Engineer: The target is S-methyl-5'-thioadenosine phosphorylase: MADTAKVAVIGGTGLYNVEGLTDIKEIGVDTPYGKPSDTIVTGTLEGVRVAFLPRHGRGHRIMPTEIPVRANIWALKSLGVEHIIAINSVGSFKKSVAPGHLLIPDQLIDRTSQRANTFFGEGVVAHIGFAEPFCQEMRKLLFHCAKETGATVHEGGTYVVMEGPAFSTRAESRLHKSWGADVIGMTALPEAKLAREAEICYGIIACSTDYDSWHEEETPVTVDMIIATLRSNMELSKNIVKLAVSRLPELRKCACSTALQNAIVTDPKSISADRKEHLELIIGKYIK

The starting minibinder is: SEERRRRTLRRLKAAARALLDEFARRKGIDPAKVIRVTADEMRRAQALVFRVALENGDDDFEQW

The two are predicted to dock like this:
């Protein structure tokens, strides 16, 4: 076995430029769903083997709708990943959640419409529970790690996921704000759903960059503020990852690790041999 | 390297400064004063900073 990792980070390409990363390898992975967004970078960080996957590819080539999320999650599962720390840029619906602040969301609202969002189908039917779309233990850990870095971080909140690539209209922004949502982005779904189907614990560090489109008043700005917000989000995220990777449990007892238990409703005798082989990585634990 | 990062930072600041100055002029505001921007203008400025960083091999920025 060439290389494995129990923890993955999905975000921008700069995340593997983290101080202390050693024994670095770059891995191409082929999956039944095509190639991931880019090659996966593995390395040892704080004594833990970590996989880094640039969601948009190097050069930021892949727009949100076109991210090959099924290939991404499959590839990480095939490396042995049990925990995904996702890092996402978001707009804020609340003045109290300012640019440069972090939020650890506890809920998602799916406004996407063009994204393949399941490994199942074609003769295999499963219904995962998703009332709590994030690993509760990861949320707690990421929040505490974020506080230790000195970040202004908010515990909990609803993340609206929009299709993109255009940003929200003002009317759409105001509508989502009126729902009591906290932040909005383009990249948390179907990623969280596919992680659950793969029985991978999933948590998000949401990095606020702006106030979406609801805020009518013009905002005072300097060159330094624009640059600082974007760099600070990356540096804080790297520091949180360094703190978190060694504190994630080696043996999971959370509900995420058994999310498919009793969720596959198709009679096992009705599943073709080809579909069993295709989905072996995902369902093989339950379907022989 | 530190030298590459310093050069990149100078280029980022120059590009952002030029864009903010243009916003101020369109609004009839003295660029030397506090510049105020709309949501769309903020997003243009952030996208410019991100693009300039990528052009200079600095991918230490997170974006949408």
């Amino acid at each position: 076995m060439a290389d494995t990792a129990k923890v993955a980070v999905i975000g921008g390409t700069g995340l593997y430029n983290v101080e202390g990363l050693t024994d670095i390898k770059e891995i191409g992975v082929d999956t039944p769903y095509g190639k991931p967004s880019d090659t996966i970078v593995t390395g040892t960080l704080e004594g833990v083997r970590v996989a880094f996957l640039p969601r948009h590819g190097r050069g930021h080539r892949i727009m949100p709708t076109e991210i090959p999320v099924r290939a991404n999650i499959w590839a990480l599962k095939s490396l042995g990943v049990e925990h995904i720390i996702a890092i996402n840029s978001v707009g804020s619906f609340k003045k109290s959640v300012a640019p440069g602040h972090l939020l650890i969301p506890d809920q998602l609202i799916d406004r996407t419409s063009q994204r393949a969002n399941t490994f199942f189908g074609e003769g295999v039917v499963a219904h995962i529970g998703f009332a709590e779309p994030f690993c509760q233990e990861m949320r707690k850990l990421l929040f505490h790690c974020a506080k230790e870095t000195g970040a202004t971080v908010h515990e909990g909140g609803t993340y609206v996921v929009m299709e993109g690539p255009a940003f929200s209209t003002r009317a759409e922004s105001r509508l989502h704000k009126s729902w009591g949502a906290d932040v909005i982005g383009m990249t948390a779904l179907p990623e969280a759903k596919l992680a659950r189907e793969a029985e991978i614990c999933y948590g998000i560090i949401a990095c606020s960059t702006d106030y979406d489109s609801w805020h009518e008043e013009e905002t005072p700005v300097t060159v330094d503020m624009i640059i600082a917000t974007l760099r600070s989000n990356m540096e804080l995220s790297k520091n949180i990852v360094k703190l978190a990777v060694s504190r994630l449990p080696e043996l999971r007892k959370c509900a995420c690790s058994t999310a498919l238990q009793n969720a596959i409703v198709t009679d096992p005798k009705s599943i073709s041999a080809d579909r069993k082989e295709h989905l072996e990585l995902i369902i093989g634990k339950y379907i022989k | 390297s530190e030298e590459r990062r310093r050069r990149t930072l100078r280029r980022l600041k120059a590009a952002a400064r030029a864009l903010l100055d243009e916003f101020a002029r369109r609004k009839g505001i003295d660029p030397a004063k506090v510049i105020r921007v709309t949501a769309d203008e903020m997003r243009r400025a952030q996208a410019l900073v991100f693009r300039v960083a990528l052009e200079n091999g600095d991918d230490d920025f997170e974006q949408w």

Analyst: All structures and binding effects here are computed, not measured, and may be mistaken.

Engineer: The first trial is p.Leu20Lys, in the binder's first helix. What happens to a leucine that rests against the target's Val221, Thr222, Val223 and Ile226?

Analyst: Predicted binding is weaker, so the starting design remains the template. Lysine finds no lasting partner, and the binder's Lys13 and Arg17 lose their target contacts too. A charged tip probably suits this largely hydrophobic patch poorly.

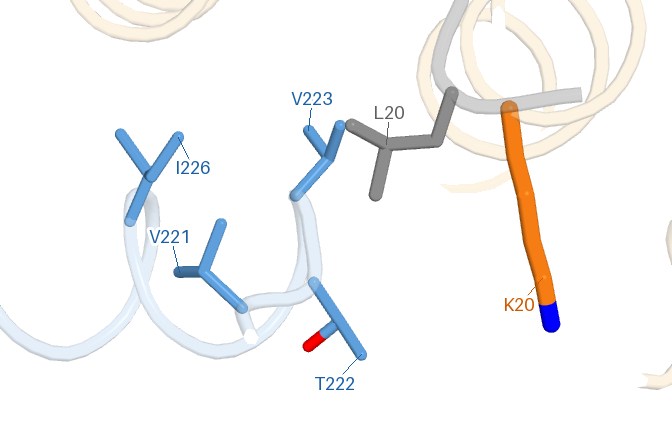
The p.Leu20Lys change beside target Val221, Thr222, Val223 and Ile226, with the old side chain gray, the new one orange and target residues blue. In every panel, a dashed line is a polar contact in that particular model; the text goes by what most predictions agree on, which may be fewer bonds.

Engineer: Next come p.Lys27Asn and p.Glu62Asp together. Lys27, in the first helix, forms a salt bridge with target Glu218. Glu62, in the tail, hydrogen-bonds to the target's Gly12 backbone and touches Ile87.

Analyst: The pair underperforms in silico. Neutral asparagine gives up the salt bridge, and the shorter aspartate only grazes its surroundings. Either loss could be responsible.

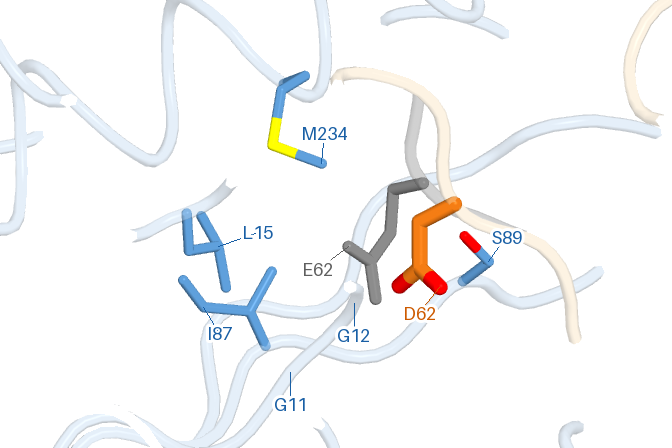
The p.Glu62Asp change among target Gly11, Gly12, Leu15, Ile87, Ser89 and Met234.

Engineer: What about p.Ala32Gly? This alanine sits in the loop before the binder's strand, with no stable target contact.

Analyst: It is expected to help, and joins the template. Glycine makes no steady contact either, and some packing by binder Leu20 and Val49 disappears, so contacts don't explain the gain. Glycine's backbone freedom may ease the turn.

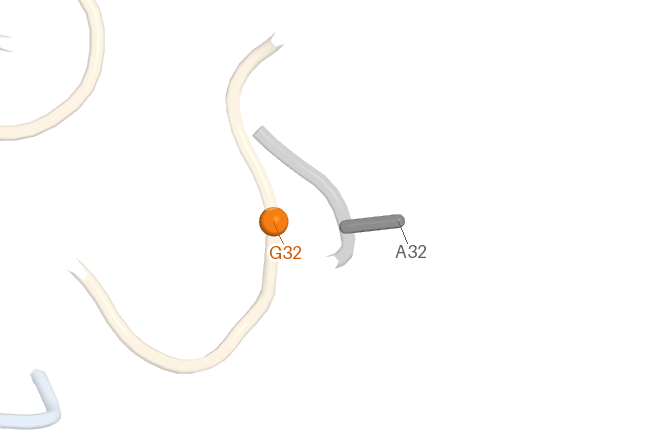
The p.Ala32Gly change, with no target residue near enough to draw.

Engineer: Next door is p.Lys33Pro, replacing a lysine that just brushes the target's Val221 and Thr222.

Analyst: Predicted binding is about the same, and the template stands. Proline skims the same residues, suggesting that the loop accepts a rigid residue here and needs no positive charge.

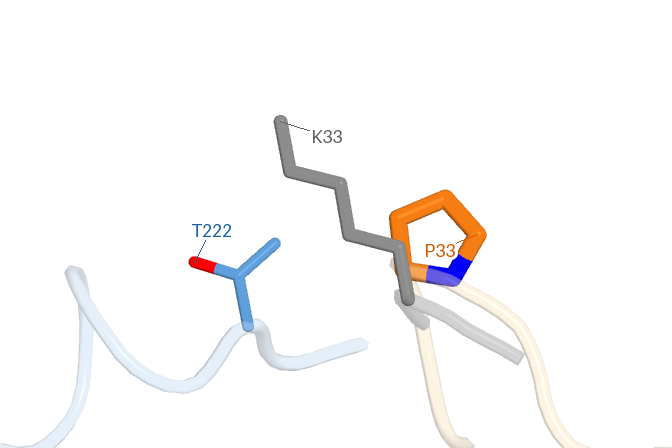
The p.Lys33Pro change near target Thr222.

Engineer: And p.Lys33Arg, at that same lightly touching position?

Analyst: It performs on a par with the template in silico, so lysine stays. Arginine settles against target Thr222, but this position appears too peripheral for that to matter.

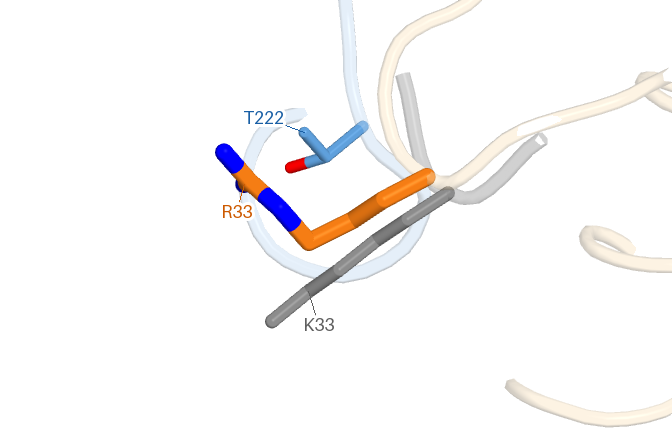
The p.Lys33Arg change near target Thr222.

Engineer: Now p.Leu9Arg comes with p.Asp58Trp. Leu9, in the first helix, contacts target Ile227, while Asp58, in the tail, pairs with target Arg231.

Analyst: This variant is predicted to bind more weakly. Arg9 brings a positive charge close to the target's Arg231, and Trp58 lies against that arginine without balancing its charge. Trading attraction for repulsion is a plausible cause, though the effects can't be separated.

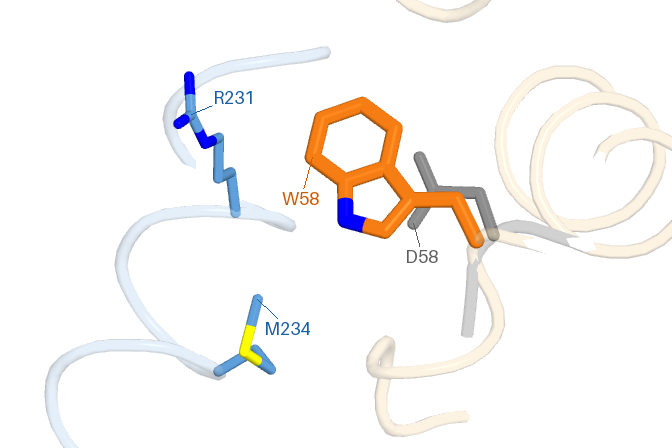
The p.Asp58Trp change beside target Arg231 and Met234.

Engineer: In the second helix, Phe50 leans on the target's His60. How does p.Phe50Trp fare?

Analyst: Predicted affinity hardly moves, and the change is not kept. Tryptophan meets the same histidine, while the binder's tail exchanges some polar contacts for others. The larger ring seems to fit without adding anything.

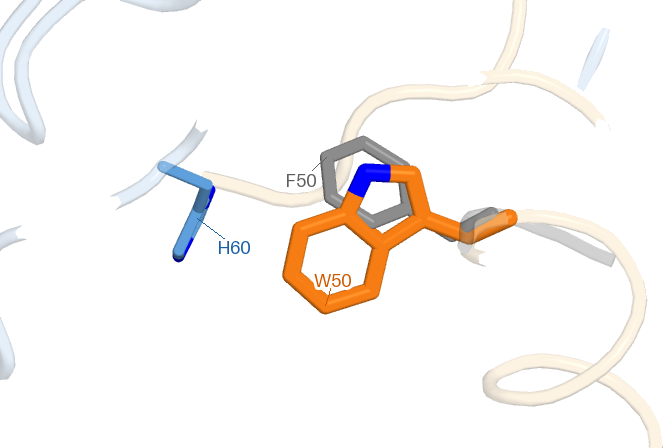
The p.Phe50Trp change beside target His60.

Engineer: Then there is p.Thr38Phe. The threonine lies just after the binder's strand and touches target Glu218.

Analyst: It is expected to reduce affinity sharply. Phenylalanine contacts the target's Glu216 and Glu218, placing a bulky hydrophobic ring against an acidic loop. It may also remove a polar cap from the start of the binder's second helix.

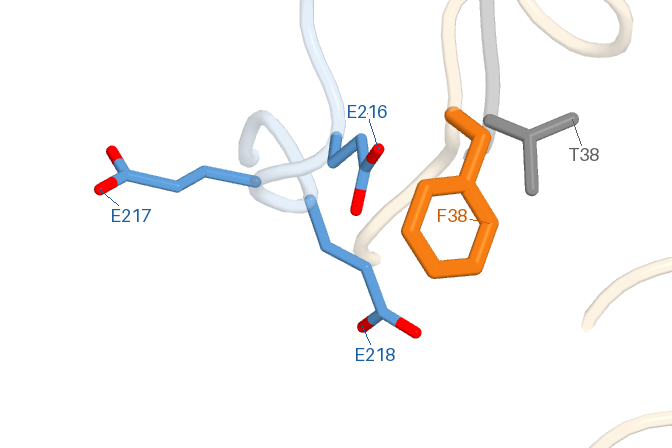
The p.Thr38Phe change beside target Glu216, Glu217 and Glu218.

Engineer: What does p.Trp64Ile do? This terminal tryptophan nestles among the target's Ser89, Val90, Gly91, Phe167, Ile184, Gly185 and Met186. It hydrogen-bonds to Thr209 and, through its backbone, to His60.

Analyst: Predicted binding is roughly unchanged, and tryptophan stays. Isoleucine makes only glancing contact with the pocket, while binder Gln63 picks up target His60. The contacts don't explain why losing so much packing costs so little.

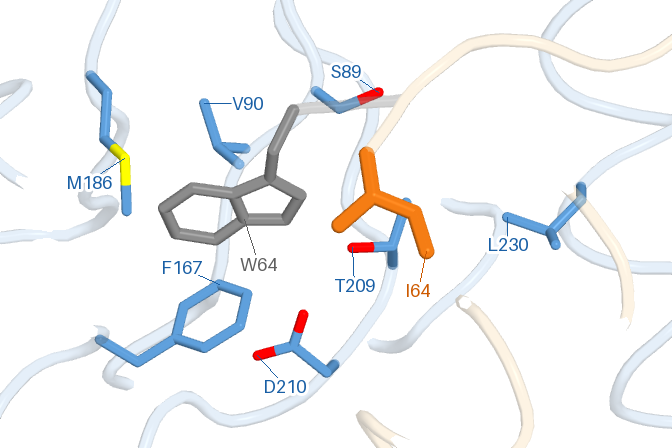
The p.Trp64Ile change among target Ser89, Val90, Phe167, Met186, Thr209, Asp210 and Leu230.

Engineer: Back at the phenylalanine touching target His60, what about p.Phe50Asn?

Analyst: It comes out level in silico, leaving the template as it is. Asparagine has no regular partner, but binder Gln63 reaches His60, and binder Glu62 forms a salt bridge with target Arg55. The tail may compensate, or the ring may simply contribute little.

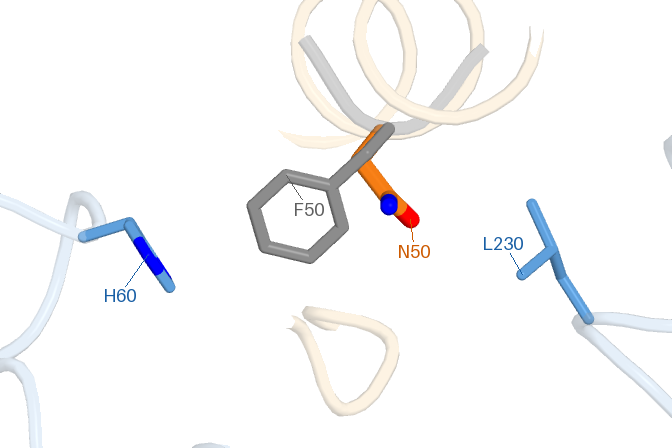
The p.Phe50Asn change near target His60 and Leu230.

Engineer: The next trial combines p.Ile35Val and p.Asp59Glu. Ile35, in the strand, pairs backbone to backbone with target Val221. Asp59, in the tail, hydrogen-bonds to the target's Thr13, Asn17 and Gly14 backbone.

Analyst: The combination outperforms the template in silico and replaces it. Valine keeps the backbone pairing, as suits a strand-favoring residue. Glutamate still touches Thr13 but lacks the hydrogen bonds in this model. That doesn't account for the gain, and neither change can be credited alone.

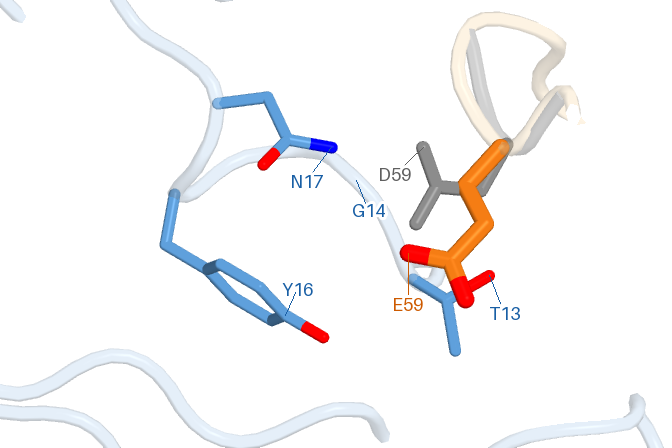
The p.Asp59Glu change beside target Thr13, Gly14, Tyr16 and Asn17.

Engineer: How about p.Arg17Tyr with p.Met42Phe? Arg17, in the first helix, contacts target Val223, and Met42, in the second, contacts target Val221.

Analyst: Predicted binding is much weaker. Both rings keep those partners, and Phe42 also reaches target Asp210. Meanwhile binder Arg43 loses its packing against Asp210, and binder Trp64 its hydrogen bond to target Thr209. A rigid ring replacing flexible methionine may crowd this area, but the tyrosine could also be to blame.

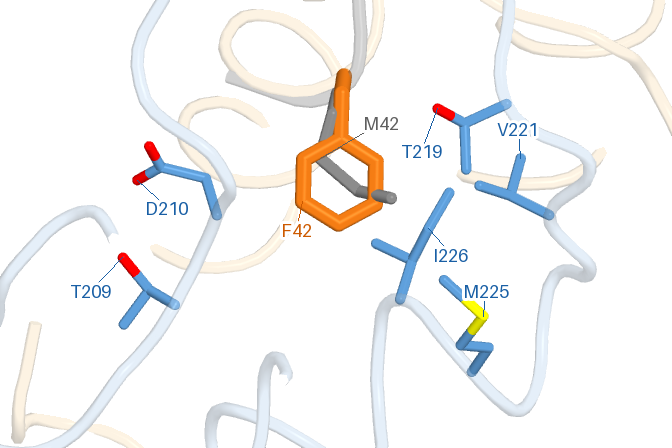
The p.Met42Phe change among target Thr209, Asp210, Thr219, Val221, Met225 and Ile226.

Engineer: Also in the second helix, p.Ala45Arg replaces an alanine that only just reaches target Ile226.

Analyst: That is expected to hurt badly. The variant has no reliably predicted binding arrangement, so its contacts are unknown. A long, charged side chain probably cannot fit where alanine does.

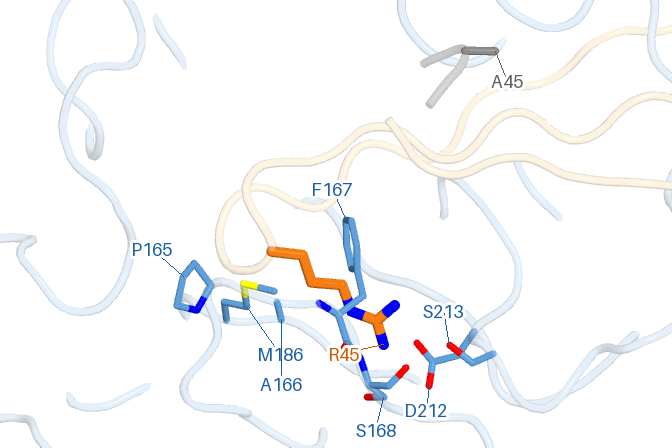
The p.Ala45Arg variant overlaid on the template's pose, near target Pro165, Ala166, Phe167, Ser168, Met186, Asp212 and Ser213.

Engineer: In the tail, Gln63 hydrogen-bonds to target Ser89 through its backbone. What comes of p.Gln63Phe?

Analyst: It is predicted to bind more tightly and becomes the template. The backbone bond survives, and the ring lies against target Leu230. Binder Ala45 and Glu62 also gain packing, against target Ile226 and Ile87 respectively. Covering a hydrophobic surface while keeping the hydrogen bond likely explains the benefit.

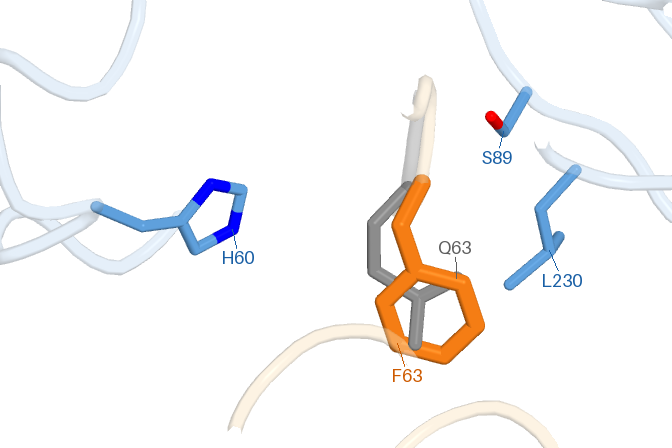
The p.Gln63Phe change among target His60, Ser89 and Leu230.

Engineer: What if the leucine contacting target Val221, Thr222, Val223 and Ile226 is shortened, with p.Leu20Val?

Analyst: It underperforms in silico. Valine is hydrophobic but scarcely reaches Val223 and Ile226. Taken with the lysine result, this suggests the position needs both length and nonpolar character.

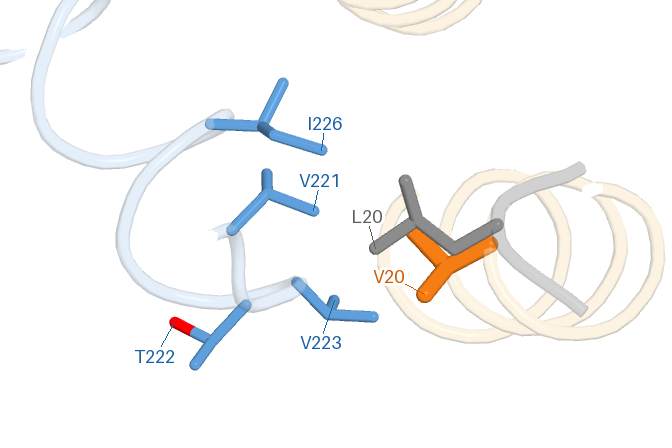
The p.Leu20Val change beside target Val221, Thr222, Val223 and Ile226.

Engineer: Next are p.Lys33Asn and p.Gln46Leu. Lys33 still skirts the target's Val221 and Thr222. Gln46, in the second helix, touches target Thr209 and Leu230 and hydrogen-bonds to the Thr209 backbone.

Analyst: No real shift in affinity is predicted, so neither is kept. Asn33 stays at the margin. Leu46 loses the hydrogen bond but keeps both neighbors and adds target Asp210, so packing may offset the loss.

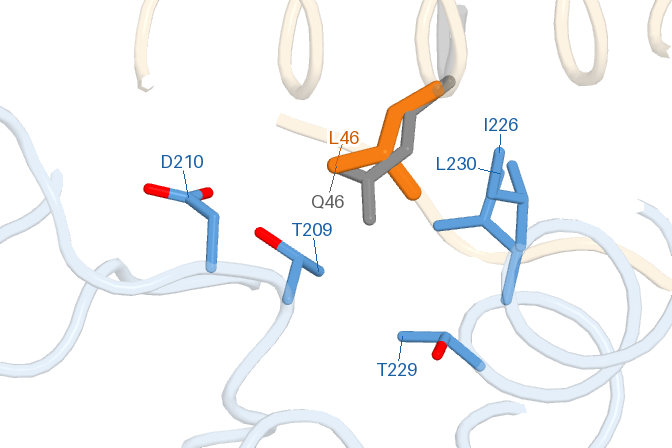
The p.Gln46Leu change among target Thr209, Asp210, Ile226, Thr229 and Leu230.

Engineer: And p.Val49Ala? That second-helix valine sits against the target's Ile227 and Leu230.

Analyst: It is expected to reduce affinity, so valine stays. Alanine makes only faint contact with target Ile226 and Leu230, probably leaving a gap against this hydrophobic helix face.

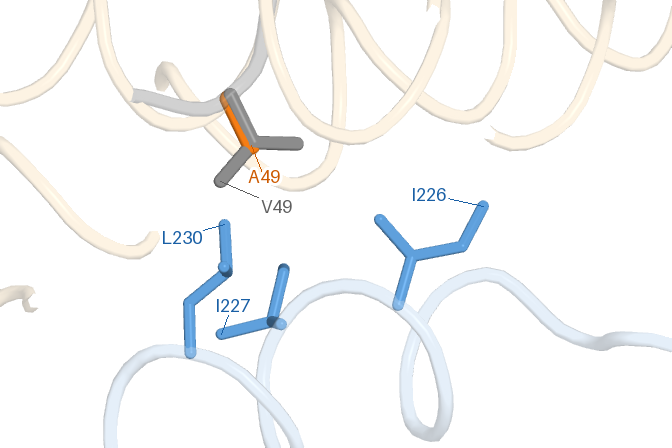
The p.Val49Ala change beside target Ile226, Ile227 and Leu230.

Engineer: Which design comes out best overall?

Analyst: The one carrying p.Ala32Gly, p.Ile35Val, p.Asp59Glu and p.Gln63Phe, which far outperforms the start in silico. Its interface is confidently modelled, and here Glu59 does make the hydrogen bonds that aspartate made. Its sequence is: SEERRRRTLRRLKAAARALLDEFARRKGIDPGKVVRVTADEMRRAQALVFRVALENGDEDFEFW

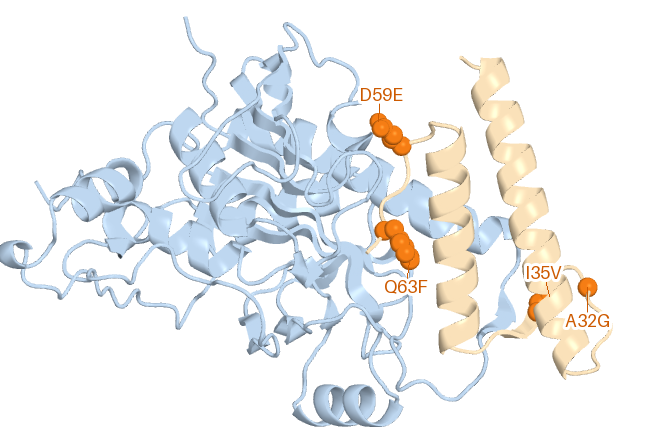
The final complex, with the target pale blue, the binder pale orange and side chains that differ from the start as orange spheres.

Engineer: So what does this target want from a binder?

Analyst: The predictions favor close hydrophobic cover of the target's stretch from Val221 to Leu230. On the binder, that means leucine at 20, valine at 49, phenylalanine at 63 and a small residue at 45. The binder's Val35 and Val37 add backbone pairing with target Val221 and Thr219, and glycine is preferred at 32 in the preceding loop.

Charges are best kept complementary, with binder Lys27 facing target Glu218 and binder Asp58 facing target Arg231, though the evidence comes from paired changes. Binder Arg43 bridges to target Asp210 and Asp212 but goes untested. Positions 33 and 50 look tolerant, and even Trp64 appears replaceable by isoleucine despite filling a pocket.

The predictions argue against charge at 20, smaller side chains at 20 or 49, arginine at 45, an aromatic ring at 38, and rings at 17 and 42 together.